# Design review: a minibinder against a vanilla lipid transfer protein domain

The target is a protein from Vanilla planifolia with a helical domain of the bifunctional inhibitor/plant lipid transfer protein/seed storage family.

Target sequence: MANQRSVEILCVMLVLSLHSNSPPLASAFNCAGMALWLKGCVPYVFGMTPTPSLDCCKGVIGWRNGATSVHERRKGCLCLKALLLAPGIDLHHVAALPAMCHCNIGFPIANSTRCST

The binder is a 70-residue miniprotein, and its starting sequence is: MSELSEEEREVLELLNALPPEAPRFGAKKLGLKDPRAFARAIIKGMRKAGIEPSPEMRERLEEFAERLYR

Predicted complex (target, then binder):
Amino acid sequence: MANQRSVEILCVMLVLSLHSNSPPLASAFNCAGMALWLKGCVPYVFGMTPTPSLDCCKGVIGWRNGATSVHERRKGCLCLKALLLAPGIDLHHVAALPAMCHCNIGFPIANSTRCST
Amino acid sequence: MSELSEEEREVLELLNALPPEAPRFGAKKLGLKDPRAFARAIIKGMRKAGIEPSPEMRERLEEFAERLYR
């Protein structure tokens, strides 16, 4: 039974659902936010699976598209280098991730990468 | 006020954001049998990347590792 309060609650729930599907700008530009975008990649980057999932690649594309300034791209580069420090990370899988997802991120993911730009 | 550098905070943020099964899998893969061995592996990686971990960072890494092995 719909009434004024039920309609208002439904509208708030719909708005919250739409906002939860939008990439938050702040989370795209810190390492916790990167981990959320790339959550589907976790099995691949730790060597649990031989290829990245569709969810992983969608996350890579979304994460790259959120980084629009030099500062944001530098932060993303630093976060990816921090990922390489996780014990047991598969360095070859992480390095291959942009090619496997057909997503150019503009720099190689390696310990030697300089994130100055 | 935190004593951690930006790079040190980024490492901790990333580690805390991972699903815990991922670093546990990595620890098993590398034969890291206790929390101190896990923390030392991260410290070694940070040094190879040119980041000397502060005493506070070492404490934070040991605390993270102890939670992981709990």
């Amino acid at each position: 039974m719909a009434n004024q309060r039920s309609v208002e609650i439904l509208c708030v729930m719909l708005v919250l659902s739409l906002h939860s599907n939008s990439p938050p700008l702040a989370s795209a530009f810190n390492c916790a936010g990167m981990a959320l975008w790339l959550k589907g990649c976790v099995p691949y980057v730790f060597g649990m699976t031989p290829t990245p999932s569709l969810d992983c690649c969608k996350g890579v594309i979304g994460w790259r598209n959120g980084a629009t300034s030099v500062h944001e791209r530098r932060k993303g580069c630093l976060c990816l280098k921090a990922l390489l420090l996780a014990p047991g990370i598969d360095l070859h899988h992480v390095a291959a991730l942009p090619a496997m997802c057909h997503c150019n991120i503009g720099f190689p993911i390696a310990n030697s990468t300089r994130c100055s730009t | 006020m935190s004593e951690l550098s930006e790079e040190e905070r980024e490492v901790l943020e990333l580690l805390n954001a991972l699903p815990p099964e991922a670093p546990r899998f990595g620890a098993k893969k590398l034969g890291l049998k206790d929390p101190r061995a896990f923390a030392r592996a991260i410290i070694k990686g940070m040094r190879k990347a040119g980041i000397e971990p502060s005493p506070e960072m070492r404490e934070r890494l040991e605390e993270f590792a102890e939670r992981l092995y709990r």

The site is largely hydrophobic. The binder's first helix lies against target Cys31, Ala32, Ala82 and Leu83, with Lys75 at the edge. The following loop and second helix cover target Val42, Phe46 and Met48, while the second and third helices meet the target loop at Pro87 and Gly88.

All structures and binding changes here are computational predictions, not observations. Each candidate carries replacements in the binder and is compared with the template, the best design up to that point.

## 1. E6R/P19G/E21K

This candidate ranks far worse than the starting design, and no reliable complex emerges. In the template, binder Glu6 forms a salt bridge with target Lys75, Pro19 rests on target Val42, and Glu21 grazes target Met48. Arginine could repel the lysine and glycine could loosen the loop, but either explanation is an inference.

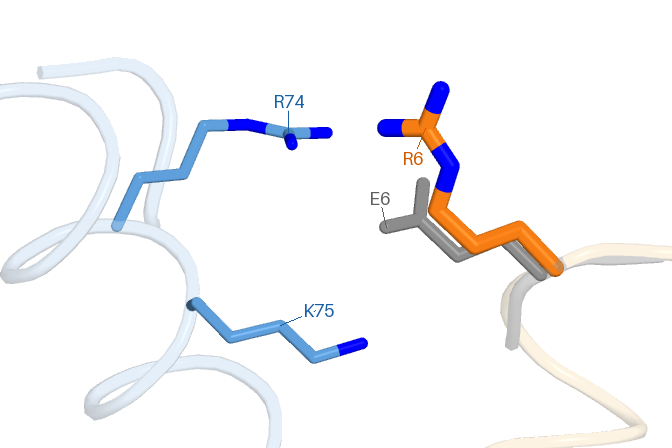
E6R is overlaid on the template pose near target Arg74 and Lys75, with the old side chain gray, the new one orange and target residues blue. Only one of the repeated predictions is pictured each time, with dashes for its possible hydrogen bonds; only those that persist from model to model count as bonds in the text.

## 2. E13L/L14F

Computed binding goes down with E13L/L14F. In the first helix, Leu13 sits more closely against target Asn30 and Ala32 than glutamate does. Leu14, however, lies among target Cys31, Ala82 and Leu83, whereas Phe14 keeps Leu83 and turns to Ala35. A rigid ring may fit this hollow less well than an aliphatic chain.

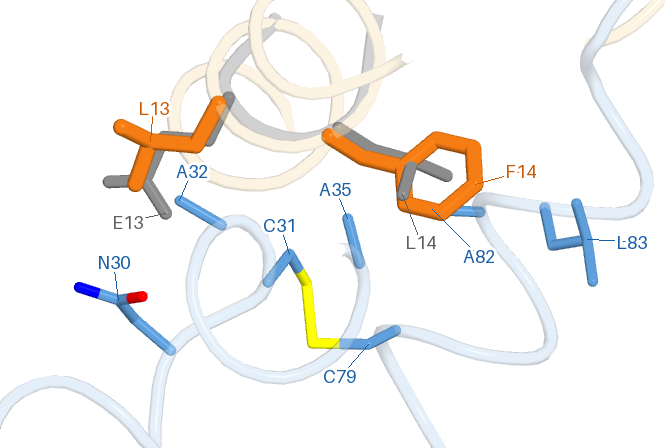
L14F and E13L are shown with target Cys31, Ala32, Ala35, Ala82 and Leu83.

## 3. E13M/M46V

The calculation strongly disfavors this pair. Binder Met13 only brushes target Asn30 and Ala32, and binder Val46, like the methionine before it, hardly reaches target Leu85. Binder Lys29 even gains a hydrogen bond to the backbone of target Phe46. These contacts do not explain the loss.

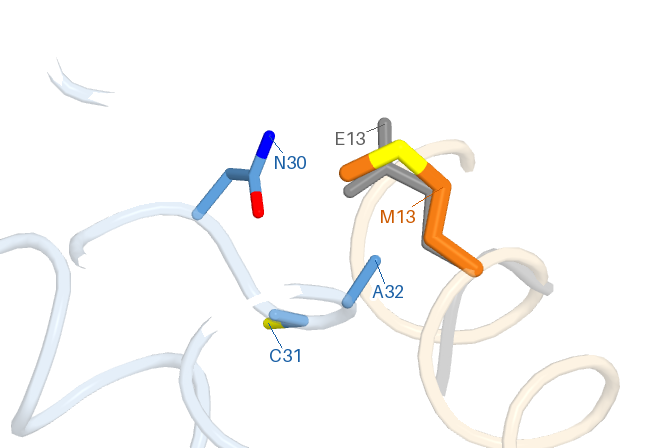
E13M is shown beside target Asn30, Cys31 and Ala32.

## 4. L14D/A22L/A49R

The result is a predicted loss, and the pose shifts. Binder Asp14 retains only target Ala82 from leucine's contacts, and a charge is probably costly on this nonpolar surface. Leu22 loses the snug contact that alanine makes with target Phe46.

In the third helix, Arg49 hydrogen-bonds to target Asn111 and the backbone of Lys81, but also sits near that lysine's positive charge. Binder Glu6 lets go of target Lys75. The new hydrogen bonds evidently do not rescue the combination.

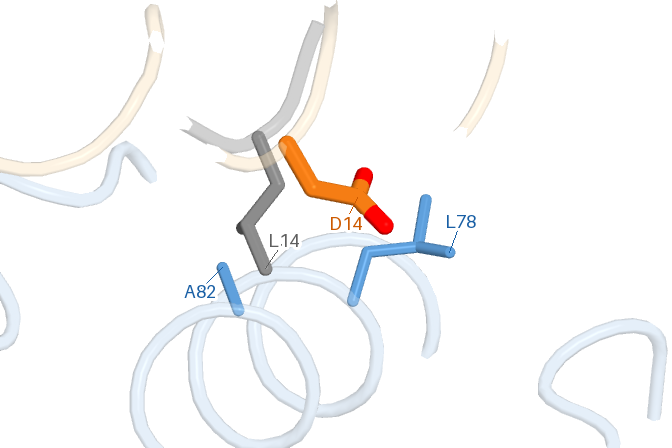
L14D is shown near target Leu78 and Ala82, with the old binder overlaid on the new pose.

## 5. A22L/F38M

A22L/F38M scores far below the template, with no dependable placement on the target. Binder Ala22 ordinarily lies against target Phe46, and binder Phe38 against target Pro87. Leucine may crowd the first contact, while methionine removes a flat aromatic face of the kind that suits a proline ring.

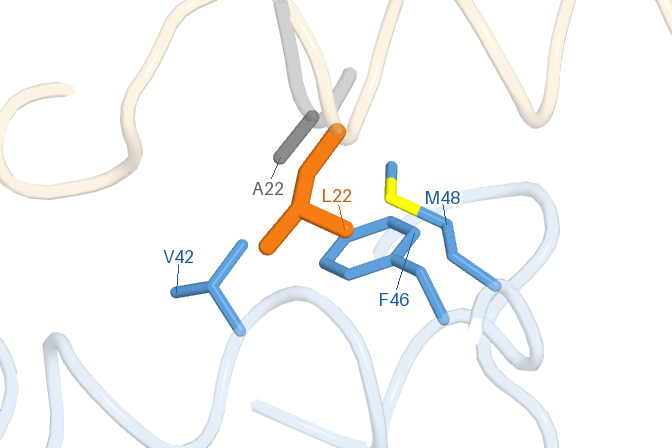
A22L is overlaid on the template pose beside target Val42, Phe46 and Met48.

## 6. E10M/P19I

Computed binding is essentially unchanged, and the starting design remains the template. Binder Met10 gives up glutamate's salt bridge to target Lys75, keeps Cys31 and reaches Leu78 and Cys79. Ile19 has a weaker hold on target Val42 than proline, but binder Leu18 moves against that valine. Added nonpolar contact plausibly offsets the lost charge pair.

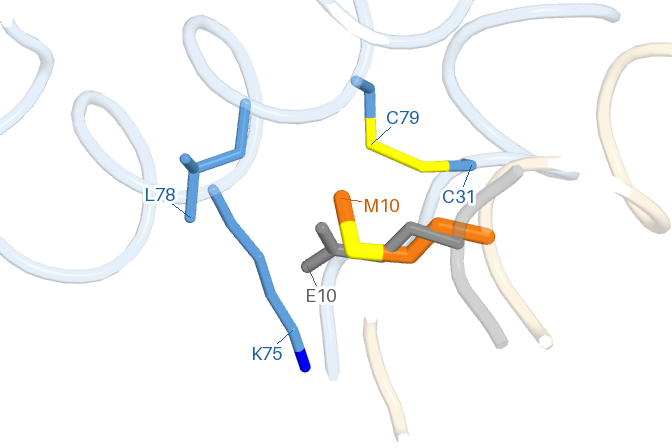
E10M is shown with target Cys31, Lys75, Leu78 and Cys79.

## 7. E13Y/P19A/L30Y

Computed binding falls sharply, and the binder's position becomes uncertain. In the template, binder Glu13 skims target Asn30, Cys31 and Ala32, Pro19 meets target Val42, and binder Leu30 covers target Pro87 and Gly88. Tyrosine may be too large against that loop, and alanine lacks proline's rigidity, but the effects cannot be separated.

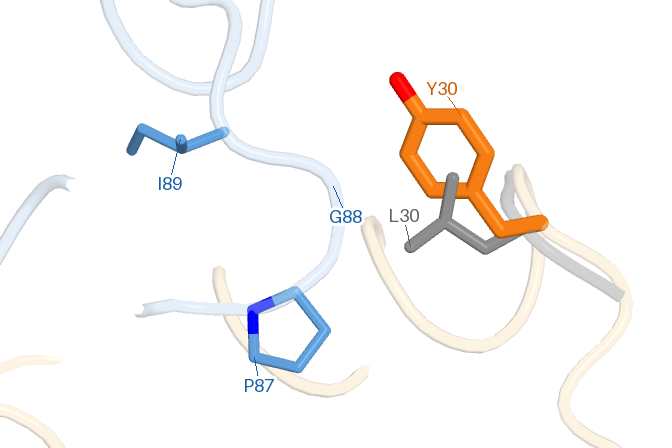
L30Y is overlaid on the template pose by target Pro87, Gly88 and Ile89.

## 8. E10K/L14A

This pair ranks far worse and yields no trustworthy complex. Both replacements affect the first helix's hold on the target. Lys10 puts a positive charge where glutamate pairs with target Lys75, and Ala14 is probably too short to fill leucine's place among target Cys31, Ala82 and Leu83.

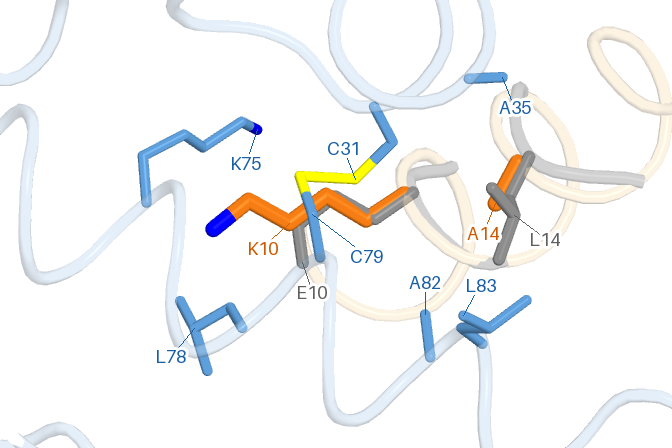
L14A and E10K are overlaid on the template pose near target Cys31, Lys75, Ala82 and Leu83.

## 9. A17R/L30W

A large predicted loss follows A17R/L30W, without a well-defined binding mode. The template sets binder Ala17 against target Ala32, and binder Leu30 against target Pro87 and Gly88. Such small target residues allow a close approach, which the much larger arginine and tryptophan may obstruct.

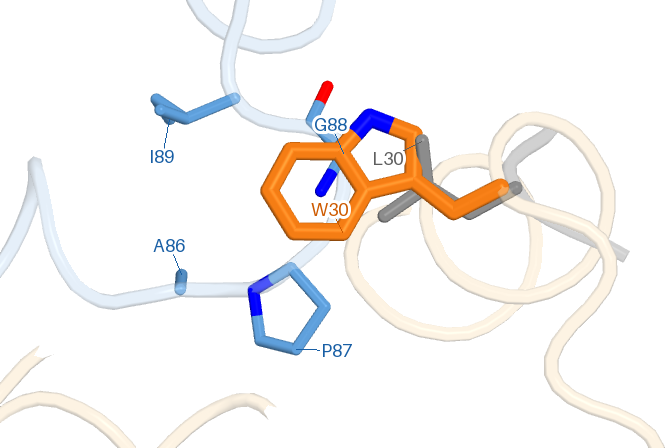
L30W is shown with target Ala86, Pro87, Gly88 and Ile89.

## 10. F25M/G26W

The candidate is heavily disfavored by the calculation, which cannot settle on an arrangement. In the second helix, Met25 removes the ring that lies on target Phe46 and Met48. Trp26 adds great bulk where glycine just clears target Phe46, Pro87 and Gly88. Lost aromatic contact and crowding are both plausible causes.

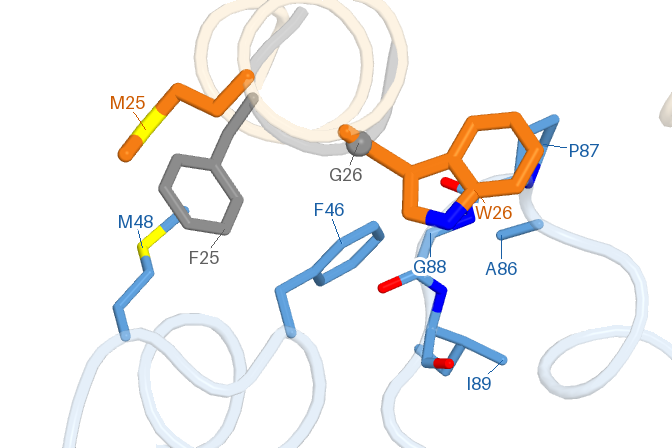
G26W and F25M are overlaid on the template pose among target Phe46, Met48, Pro87 and Gly88.

## 11. F25Y/G45S

F25Y/G45S scores above the starting design and becomes the template. Binder Tyr25 preserves the aromatic contact with target Phe46 and Met48. In the third helix, Ser45 settles against target Leu85, which glycine scarcely reaches, and binder Glu6 gains a salt bridge to target Arg74. Serine may fill a small gap while steadying the helix, though neither replacement is tested alone.

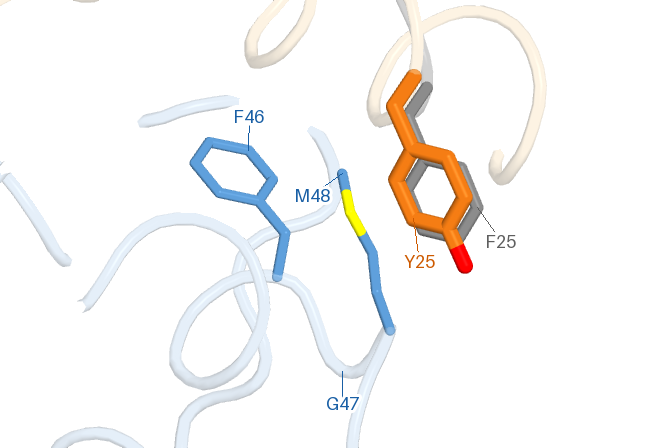
F25Y is shown with target Phe46, Gly47 and Met48.

## 12. L14P/Y25V/G26L

Here computed binding drops steeply, and no credible complex forms. Proline would probably disrupt the first helix where Leu14 meets target Ala82 and Leu83. Valine cannot offer the broad face that binder Tyr25 presents to target Phe46 and Met48, and Leu26 again puts bulk in glycine's narrow space.

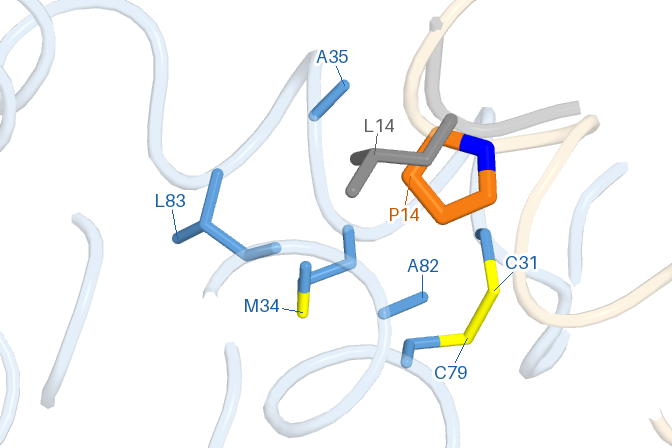
L14P is overlaid on the template pose near target Cys31, Ala82 and Leu83.

## 13. E10P/F38Y

This is a predicted gain, and both replacements carry forward. Binder Pro10 lies against target Leu78, giving up glutamate's contacts with target Cys31 and Lys75. Binder Tyr38 keeps a ring on target Pro87.

Binder Glu6 also loses its link to target Lys75, so pairing with that lysine appears dispensable. As in candidate 6, a nonpolar residue at position 10 seems compatible with target Leu78, although the gain could also come from Tyr38.

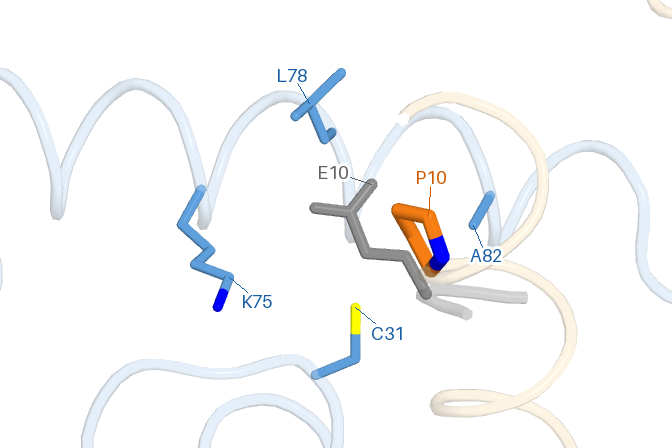
E10P is shown with target Cys31, Lys75, Leu78 and Ala82.

## 14. E6R/E13R

With these arginines, the design ranks worse than the template. Binder Glu6 forms a salt bridge with target Arg74, whereas Arg6 brings a like charge close to it. Binder Arg13 also loosens glutamate's contact with target Cys31. Repulsion at the positively charged edge of the site is a reasonable partial explanation.

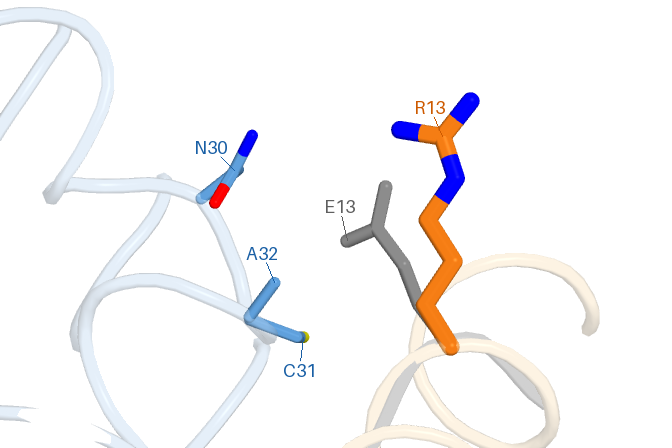
E13R is shown beside target Asn30, Cys31 and Ala32.

## 15. P10K/L14F

P10K/L14F scores far below the template. Binder Lys10 keeps target Leu78 and adds Cys31, while Phe14 trades target Ala82 for Cys31 and Ala35, retaining Leu83. The salt bridge from binder Glu6 to target Arg74 disappears. Despite the added contact, the ring may displace the helix, and lysine may be unwelcome near the basic edge.

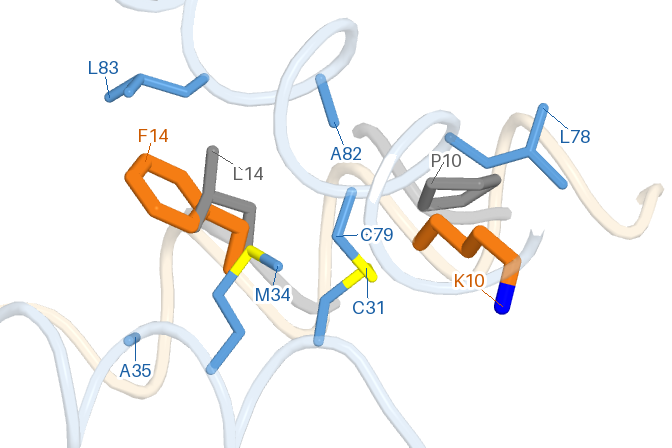
L14F and P10K are shown with target Cys31, Ala35, Leu78, Ala82 and Leu83.

## 16. E13R/P19H/Y38F

The calculation gives a large loss. Binder Arg13 still meets target Cys31, and Phe38 still meets target Pro87. The clearest change is in the binder loop, where His19 has no lasting target contact in place of proline's hold on Val42. That may contribute, as may the charge reversal and the undoing of Tyr38.

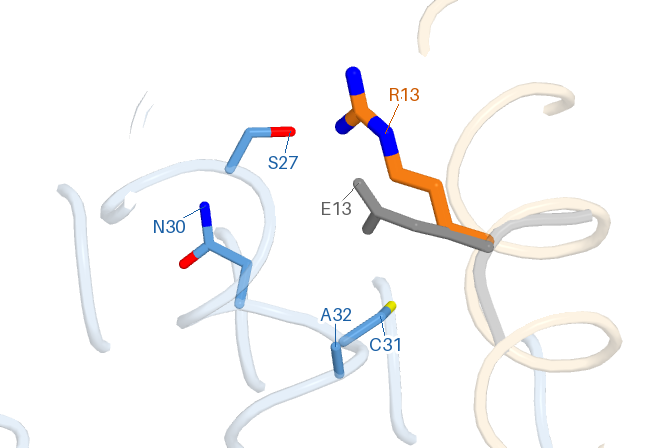
E13R is shown with target Ser27, Asn30, Cys31 and Ala32.

## 17. L14M/A22G/P23Y

Computed binding goes up, making this candidate the template. Binder Met14 reaches target Cys31 and Cys79 instead of Ala82 and Leu83. Gly22 eases away from target Phe46, while Tyr23 engages both Phe46 and Ala86 from a position where proline has no steady contact.

Binder Leu18 gains target Ala35 and Val42, and Pro19 gains target Lys39, although binder Lys29 no longer lies against target Gly88. The smaller residue at 22 may let the loop settle closer as the new ring takes over Phe46, but the credit belongs to the whole set.

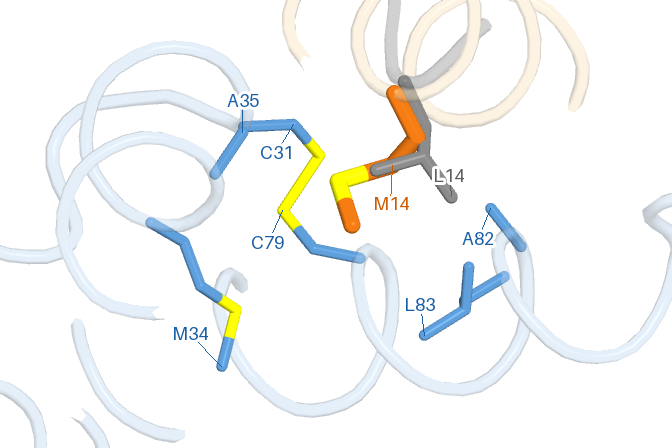
L14M is shown among target Cys31, Cys79, Ala82 and Leu83.

## 18. G22T/Y25H

This pair is disfavored by the calculation. Binder Thr22 presses against target Val42 and Phe46, but Pro19 loses target Lys39 and Val42. His25 keeps target Met48 and releases Phe46, and binder Ser45 loses a hydrogen bond to the backbone of target Leu85.

A new salt bridge from binder Glu13 to target Lys75 does not make up the difference. Threonine may prop the loop away, and histidine may be too small and polar for this patch.

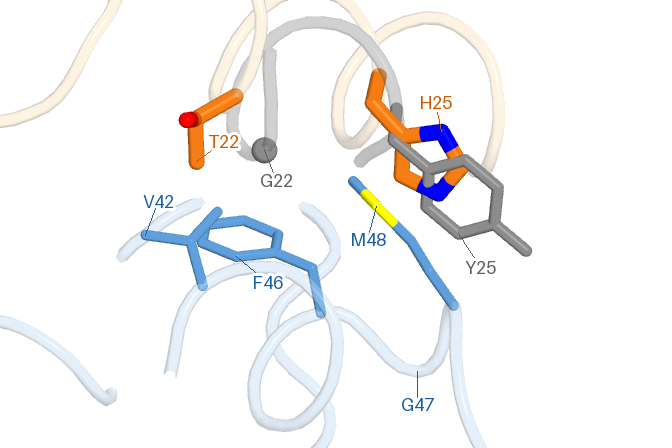
Y25H and G22T are shown with target Val42, Phe46, Gly47 and Met48.

## The resulting design

Candidate 17 is the best overall, combining E10P/L14M/A22G/P23Y/F25Y/F38Y/G45S. It ranks far better than the starting design, and its interface is predicted with confidence.

Final sequence: MSELSEEERPVLEMLNALPPEGYRYGAKKLGLKDPRAYARAIIKSMRKAGIEPSPEMRERLEEFAERLYR

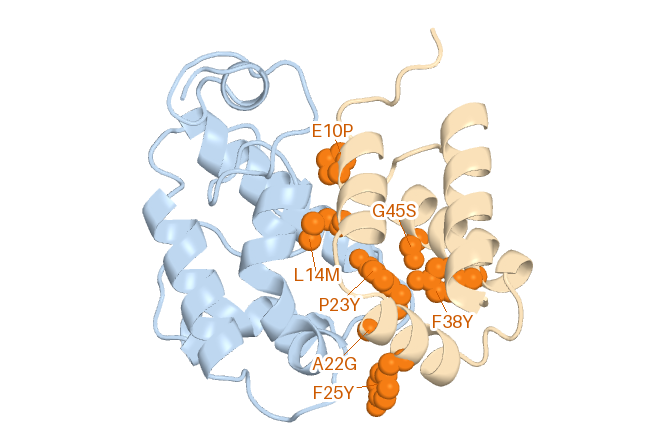
The final complex shows the target in pale blue and the binder in pale orange, with side chains that differ from the start as orange spheres.

## What the target wants

The predictions favor close nonpolar contact across the site. Because replacements always come in groups, each preference is an inference.

In the binder's first helix, they favor Pro10 against target Leu78 and an aliphatic chain, methionine or leucine, at 14. Ala17 suits target Ala32, and Glu13 hydrogen-bonds to the backbone of target Cys31. Phenylalanine, aspartate, alanine and proline at 14 appear only in lower-ranking candidates, as do positive charges at 6, 10, 13 and 17.

In the middle, the predictions favor binder Leu18 and Pro19 over target Ala35, Lys39 and Val42, with Tyr23 and Tyr25 on target Phe46. Position 25 appears to need tyrosine or phenylalanine. Bulk is best avoided at 22 and 26, where the retained designs have only glycine or alanine.

At the target loop, they favor binder Leu30, Tyr38, Ala41 and Ile42 around Pro87. Binder Ser45 hydrogen-bonds to the backbone of target Leu85, and Lys29 to those of target Phe46 and Gly88. An aromatic ring appears welcome at binder position 38 but is best avoided at 30.